# Mutational analysis of a nanobody designed against a BtpA/SgcQ family protein

Target, a bacterial BtpA/SgcQ family protein: MLAQRAVREARLLRDSGFDAIIVENMHDRPYIHGRQPPQTVAAMTRVAEEVATAIEIPLGVQVLSGGEREAIAIAQAVEAQFIRCENFVYAHVADEGLLAEAVAGSLLRYRREIGATDVRIMCDIRKKHASHAITGDLTIEDCAHTAEFCGADGLIVTGNFTGDATDPGDVERVSAAVGVPTWVGSGVEPSQLGTLFGHADALIVGSWIKEGGLWSNAPDPARCAEIVAEAERVRR

Starting nanobody binder, numbered sequentially along the chain: EVKLVESGGGLVQPGGSLRLSCAASGSGVRFNQLGWYRQTPGKQRDLVADINKYGDTYYGDSVKGRFTISRDNTKNTVYLQMNSLKPEDTAVYYCYGLSDSPQIYWGQGTQVTVSS

Co-folded model of the target and the binder:
Amino acid sequence: MLAQRAVREARLLRDSGFDAIIVENMHDRPYIHGRQPPQTVAAMTRVAEEVATAIEIPLGVQVLSGGEREAIAIAQAVEAQFIRCENFVYAHVADEGLLAEAVAGSLLRYRREIGATDVRIMCDIRKKHASHAITGDLTIEDCAHTAEFCGADGLIVTGNFTGDATDPGDVERVSAAVGVPTWVGSGVEPSQLGTLFGHADALIVGSWIKEGGLWSNAPDPARCAEIVAEAERVRR
Amino acid sequence: EVKLVESGGGLVQPGGSLRLSCAASGSGVRFNQLGWYRQTPGKQRDLVADINKYGDTYYGDSVKGRFTISRDNTKNTVYLQMNSLKPEDTAVYYCYGLSDSPQIYWGQGTQVTVSS
Repeated sequence: MLAQRAVREARLLRDSGFDAIIVENMHDRPYIHGRQPPQTVAAMTRVAEEVATAIEIPLGVQVLSGGEREAIAIAQAVEAQFIRCENFVYAHVADEGLLAEAVAGSLLRYRREIGATDVRIMCDIRKKHASHAITGDLTIEDCAHTAEFCGADGLIVTGNFTGDATDPGDVERVSAAVGVPTWVGSGVEPSQLGTLFGHADALIVGSWIKEGGLWSNAPDPARCAEIVAEAERVRR
Repeated sequence: EVKLVESGGGLVQPGGSLRLSCAASGSGVRFNQLGWYRQTPGKQRDLVADINKYGDTYYGDSVKGRFTISRDNTKNTVYLQMNSLKPEDTAVYYCYGLSDSPQIYWGQGTQVTVSS
């Protein structure tokens, strides 16, 4: 049942014209930070495998919160292409509490250890749902440089909360500061695509394509069609 | 101009069968997905079944095993064979299509009533 629904949603996104799919455990709220339970890993691996078998477009995995090791293990097992990592560099205060330990060093060693070198690590900088006052003396460019220096395969710029618009100026600054791809990770709507694609290499669409624009709802086929049609118009 | 036109609705006894059809009128549109939603008064539309151009199907839990979706790509037509009908299946059934452009099209709905 869960895997069948995920496969249908992935096929809807692929059939609407999306370029890639991310599978995540969004419905596990409230999240525990750190080591994820074996049943979470098992359930997500099963779902990700069914999706990977059903679609030919790139697949990403995200395990919330702080489940980056689990995400890489899942991605390797199902031959997914990337993970989303929210805690790559610098400490911050998230809604889960103090996240004192950035994972770049340990995560990259783990990827090598399990032979998952084809799995790309796409890293949020200044992740949403968090205060970044501890690094308030750093610019977004500084954070981007550090993430690239530490080995990120790409960077993700977001707003402050799920669904919040991403500042196009932040996207421009990050894109100009690094050589790795820059993605936008929140608040993407059709009206913004022309501005965002000026500097971003990819846009992650989550809340806007859901029924009523609510992140907890199922994907709305009409919204999926609308944003892809606009993206195609803008990118030509 | 593309329109989706449903047919085949009606009144049927519990345990009976109906076959819904939905044809695209107007030419030139290719559909990546075709399918059916249903709605009872005061409730949200529920996905009943869909089928993509590759033949991959999906069925809602309440209809799995009883309903069969199929499509004829040469006629841009989707069919829903409904067997073992129950009073709970009573609803307005809406056809929908996702084109390759992409764009969503909806039919006007056809009433299915399962009653003794």

All structures and binding outcomes described here were computed, and none was measured.

## Step 1. Q33W

The CDR1 mutation Q33W was predicted to stabilize the complex greatly. Glutamine had packed against target L12 and D15 and hydrogen-bonded to D15. Tryptophan preserved these interactions and also reached R8 and R11, suggesting that its broad ring covered this target helix better.

The binder also shifted, and its framework residue Y37 gained hydrogen bonds to target D220 and the A222 backbone. Binder N32 lost its hydrogen bond to the target D15 backbone, while binder L47 and D56 stopped packing against target R8 and R11, respectively. This variant became the current lead.

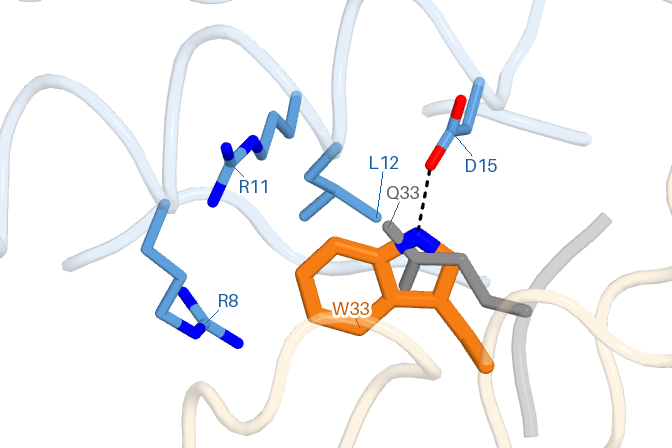
Q33W is shown with the old side chain in gray, the new one in orange, and target R8, R11, L12 and D15 in blue. The close-ups each come from a single predicted structure, whose polar contacts are dashed; the text goes by what most predictions agree on, which may be fewer bonds.

## Step 2. Y58A

In CDR2, Y58A was predicted to destabilize the complex severely. The tyrosine had lain against target R8 and A218 and hydrogen-bonded to E211. Alanine retained only the R8 contact, and binder W33 no longer packed against target R11. These losses, with nothing gained in return, may explain the result. The current lead was unchanged.

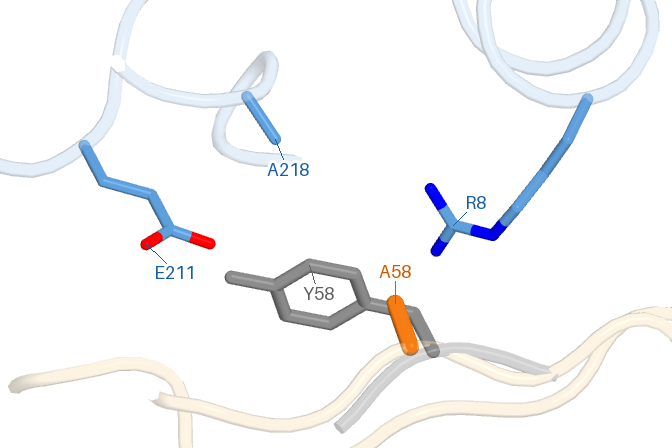
Y58A is shown beside target R8, E211 and A218.

## Step 3. Y54V and D56G

Together, the CDR2 mutations Y54V and D56G were predicted to destabilize the complex strongly and were discarded. Binder Y54 had packed against target R11 and hydrogen-bonded to R14 and D15. Binder D56 had contacted target R8 and formed a salt bridge with R11. The variant could not be placed reliably on the target, so its contacts were unknown. Neither valine nor glycine can supply those polar side-chain interactions, although the effects of the two mutations were not separated.

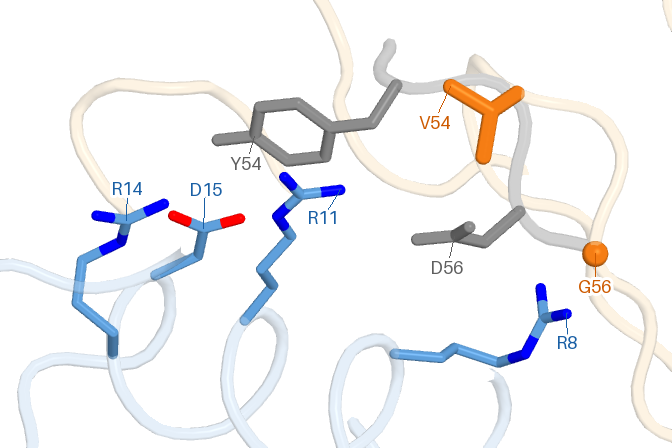
Y54V and D56G appear with target R8, R11, R14 and D15.

## Step 4. N52D and Y58G

Combining N52D with Y58G, both in CDR2, was predicted to stabilize the complex. N52 had lacked a steady partner, whereas D52 grazed target R11, whose charge complements aspartate. G58 gave up the tyrosine's contacts with target E211 and A218 and only brushed R8. Binder D50 and T57 gained backbone hydrogen bonds to target R8, while binder D56 stopped packing against it.

Glycine may have let the binder backbone settle around this arginine in a way that alanine had not, but neither mutation was tested alone. Both were carried forward in the current lead.

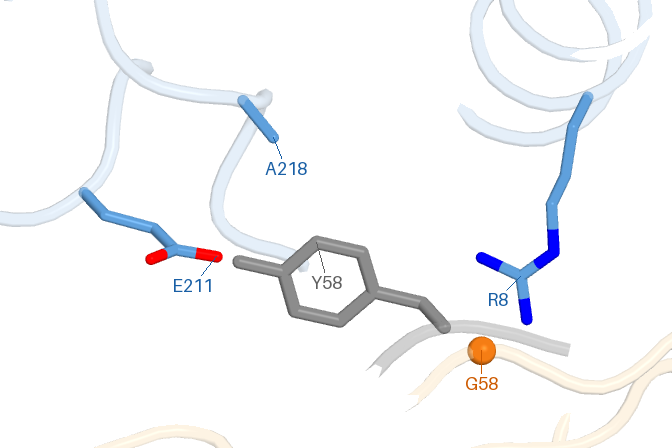
Y58G is shown near target R8, E211 and A218.

## Step 5. G58R

A large destabilization was predicted for G58R in CDR2, so glycine was retained. Where glycine had scarcely met target R8, arginine packed against it and hydrogen-bonded to the target P219 backbone. Binder R45 gained a salt bridge with target D220, but binder Y37 lost its hold on that residue, and binder W33 lost contact with target R8. A long, positively charged side chain beside R8 may have disturbed the surrounding interactions.

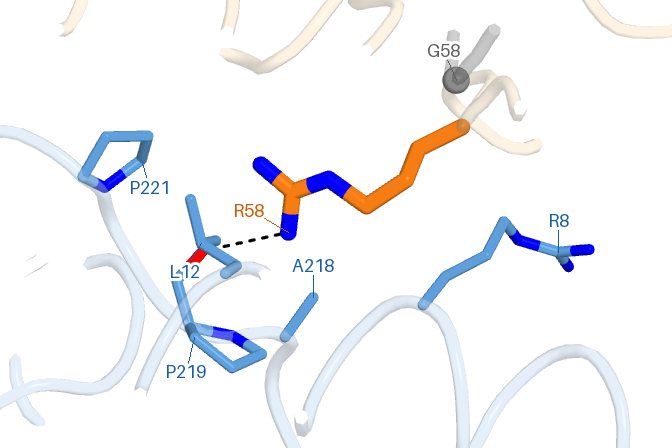
G58R is drawn with target R8, L12, A218, P219 and P221.

## Step 6. S99I

The CDR3 mutation S99I was predicted to destabilize the complex and was not kept. Serine had made marginal contact with target D15, and isoleucine found no steady partner. Binder P102 also exchanged its contact with target S16 for one with V228. The branched, nonpolar side chain may have altered the loop without adding packing of its own.

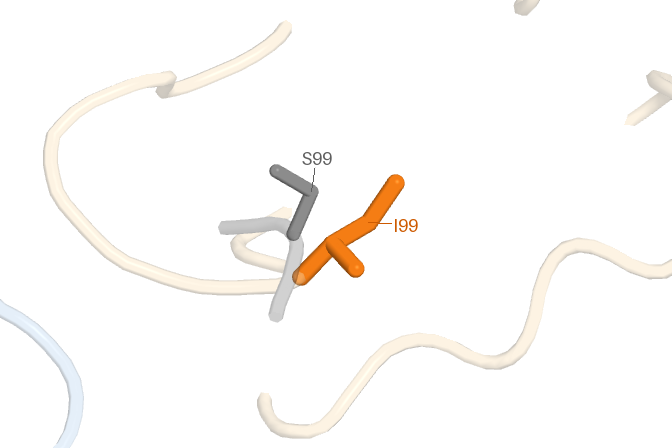
S99I is shown with no target residue close enough to be drawn.

## Step 7. W33V and P102Y

Pairing W33V in CDR1 with P102Y in CDR3 was predicted to destabilize the complex. Valine only skimmed target L12 and P221, giving up the tryptophan's broad packing and its hydrogen bond to target D15. Tyrosine extended the proline's contact with target S16 to D15 and G17.

Binder K53 gained a salt bridge with target D15, but binder L98 stopped packing there, and binder D50 lost its backbone hydrogen bond to target R8. Reduced coverage of the helix was a plausible cause, though W33V was not tested alone. Neither mutation was adopted.

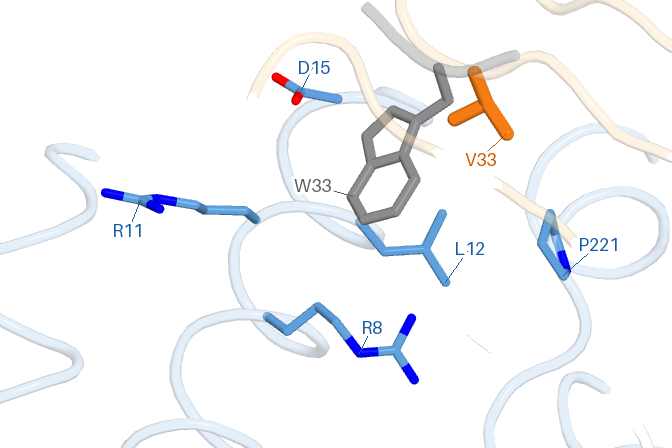
W33V appears beside target R8, R11, L12, D15 and P221.

## Step 8. P102I

On its own, P102I in CDR3 was predicted to destabilize the complex. Isoleucine preserved the proline's contact with target S16 and added G17, so the contacts did not explain the outcome. Proline restricts the backbone and may have helped to shape the loop. It remained in the current lead.

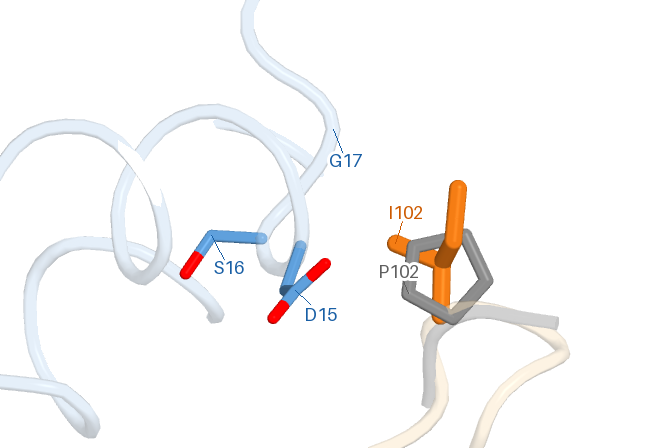
P102I is shown with target D15, S16 and G17.

## Step 9. D50M

The prediction for D50M in CDR2 was a strongly destabilized complex. Aspartate had formed a salt bridge and a backbone hydrogen bond with target R8, whereas methionine rested against target P221. Binder Y96 gained a hydrogen bond to the target P221 backbone, and binder P102 left target S16. The new contacts apparently could not replace the charge pairing with R8, and D50 was kept.

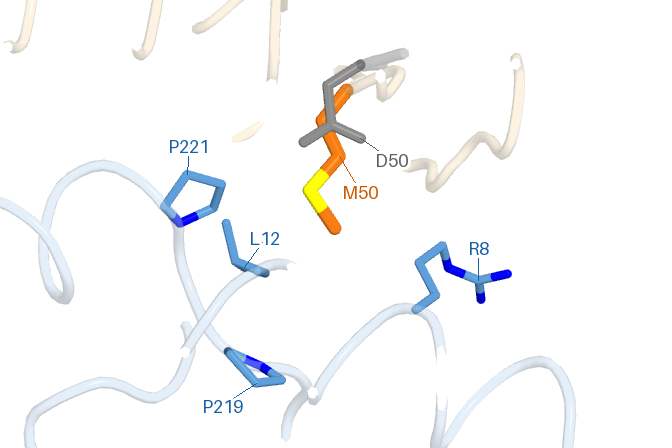
D50M is drawn among target R8, L12, P219 and P221.

## Step 10. P102L

Introducing P102L into CDR3 was predicted to destabilize the complex greatly. Leucine contacted target G17 in place of S16. As with isoleucine, the loop lost the constraint of proline, and the additional loss of the S16 contact may account for the larger penalty. The current lead stood.

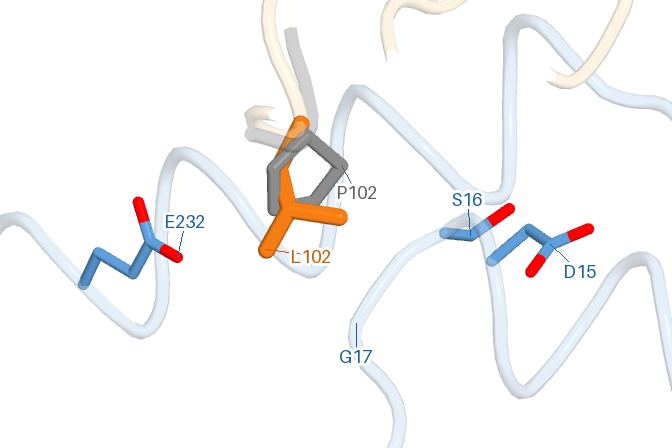
P102L is shown near target D15, S16, G17 and E232.

## Step 11. T57Q

With T57Q in CDR2, the predicted stability of the complex was essentially unchanged. Both residues made a backbone hydrogen bond to target R8, an interaction that need not depend on a particular side chain. Binder D56 regained packing against target R8 without evident benefit. The mutation was not carried forward.

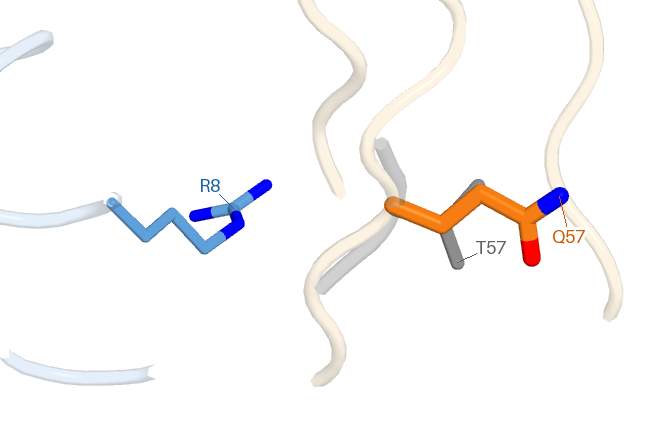
T57Q appears next to target R8.

## Step 12. L98I and P102Y

The CDR3 pair L98I and P102Y was predicted to destabilize the complex severely and was set aside. Leucine had packed against target D15, while isoleucine made only glancing contact with target L12, D15, S16 and P221. Tyrosine again spread from target S16 to D15 and G17. Looser packing at binder position 98, the loss of proline, or both could have been responsible.

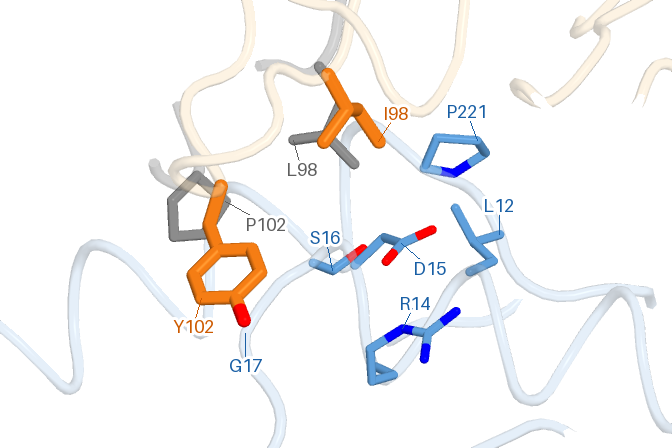
L98I and P102Y are shown with target L12, R14, D15, S16, G17 and P221.

## Step 13. Y96H and S99Y

Y96H and S99Y, also in CDR3, were jointly predicted to destabilize the complex by a wide margin. Y96 had packed against target P221, which the smaller histidine hardly reached. Y99 lost the serine's faint contact with target D15 and found no steady replacement. Binder S101 took over target S16 as binder P102 moved to target V228 and A229, suggesting a rearranged loop. Both mutations were dropped.

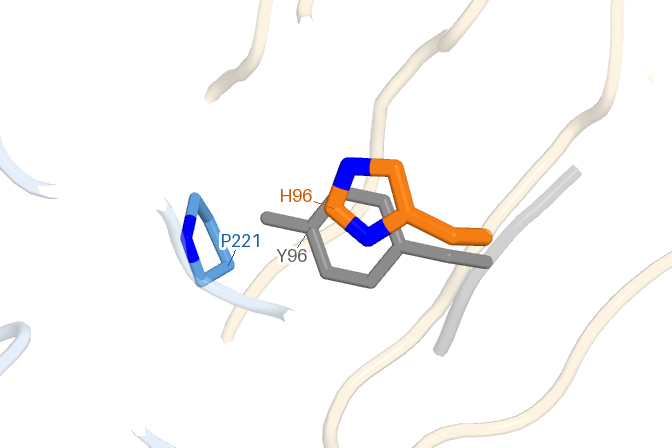
Y96H is drawn beside target P221.

## Step 14. D56Q

Destabilization of the complex was predicted for D56Q in CDR2. The salt bridge with target R11 became a hydrogen bond, and binder D50 lost its backbone hydrogen bond to target R8. A neutral amide probably complemented this arginine-rich surface less well than a carboxylate. The current lead kept D56.

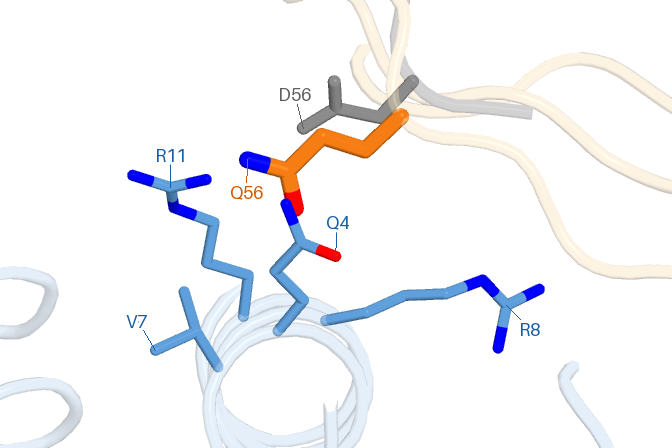
D56Q is shown with target Q4, V7, R8 and R11.

## Step 15. L98R and P102Y

When L98R accompanied P102Y in CDR3, the complex was predicted to be greatly destabilized. Leucine and proline had rested against target D15 and S16, respectively, but the variant yielded no reliable binding geometry. There was thus no evidence that the arginine paired with target D15, and the effect could not be assigned to either mutation. Neither was retained.

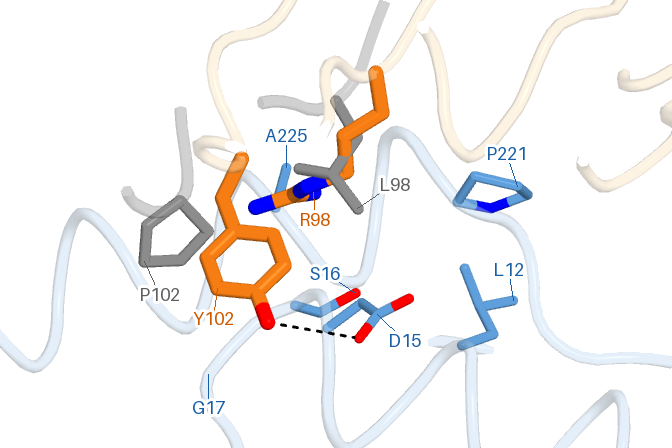
L98R and P102Y appear with target L12, D15, S16, G17, P221 and A225.

## Step 16. T57I and I104G

T57I in CDR2 and I104G in CDR3 were together predicted to destabilize the complex and were not adopted. I57 lost the threonine's backbone hydrogen bond to target R8, and G104 lost the isoleucine's packing against target A222 and A225. Binder W33 also lost contact with target R11. New contacts, including binder L47 with target E211 and binder Y96 with target A222, apparently did not compensate.

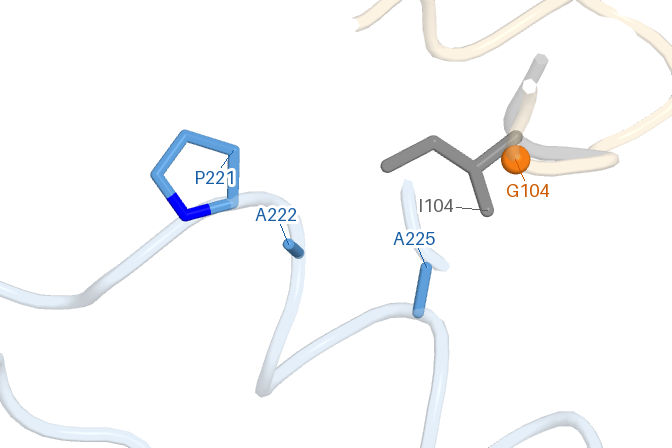
I104G is shown near target P221, A222 and A225.

## Final design and interface preferences

The best design arose at step 4 and carried Q33W, N52D and Y58G. Its complex was predicted to be far more stable than that of the starting nanobody, and its interface was modelled with confidence.

Final sequence: EVKLVESGGGLVQPGGSLRLSCAASGSGVRFNWLGWYRQTPGKQRDLVADIDKYGDTGYGDSVKGRFTISRDNTKNTVYLQMNSLKPEDTAVYYCYGLSDSPQIYWGQGTQVTVSS

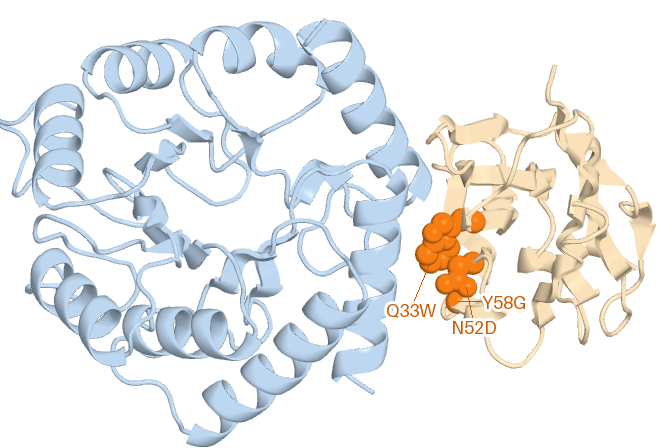
The whole final complex is shown with the target in pale blue, the binder in pale orange and the side chains that differ from the start as orange spheres.

On the target helix bearing R8, R11, L12 and D15, the predictions favored a large aromatic residue with acidic neighbors. Binder W33 covered the helix and hydrogen-bonded to target D15, while binder D50 and D56 paired with target R8 and R11, respectively. At binder position 57, threonine or glutamine preserved a backbone hydrogen bond to target R8. Binder G58 was favored in combination with D52.

Around target D220 to A225, the favored design used aromatic and nonpolar side chains. Binder Y37 hydrogen-bonded to target D220 and the A222 backbone, binder L47 and Y96 met target P221, and binder I104 and W106 covered target A222. The framework contributions were inferred from contacts alone. In CDR3, the predictions also favored keeping L98 against target D15 and proline at position 102 against target S16.

The predictions argued against neutralizing binder D50 or D56, placing alanine or arginine at position 58, putting a bulky residue at position 99, or replacing P102. Added contacts were a poor guide to predicted stability when they came at the cost of a charge pair or the loop's proline.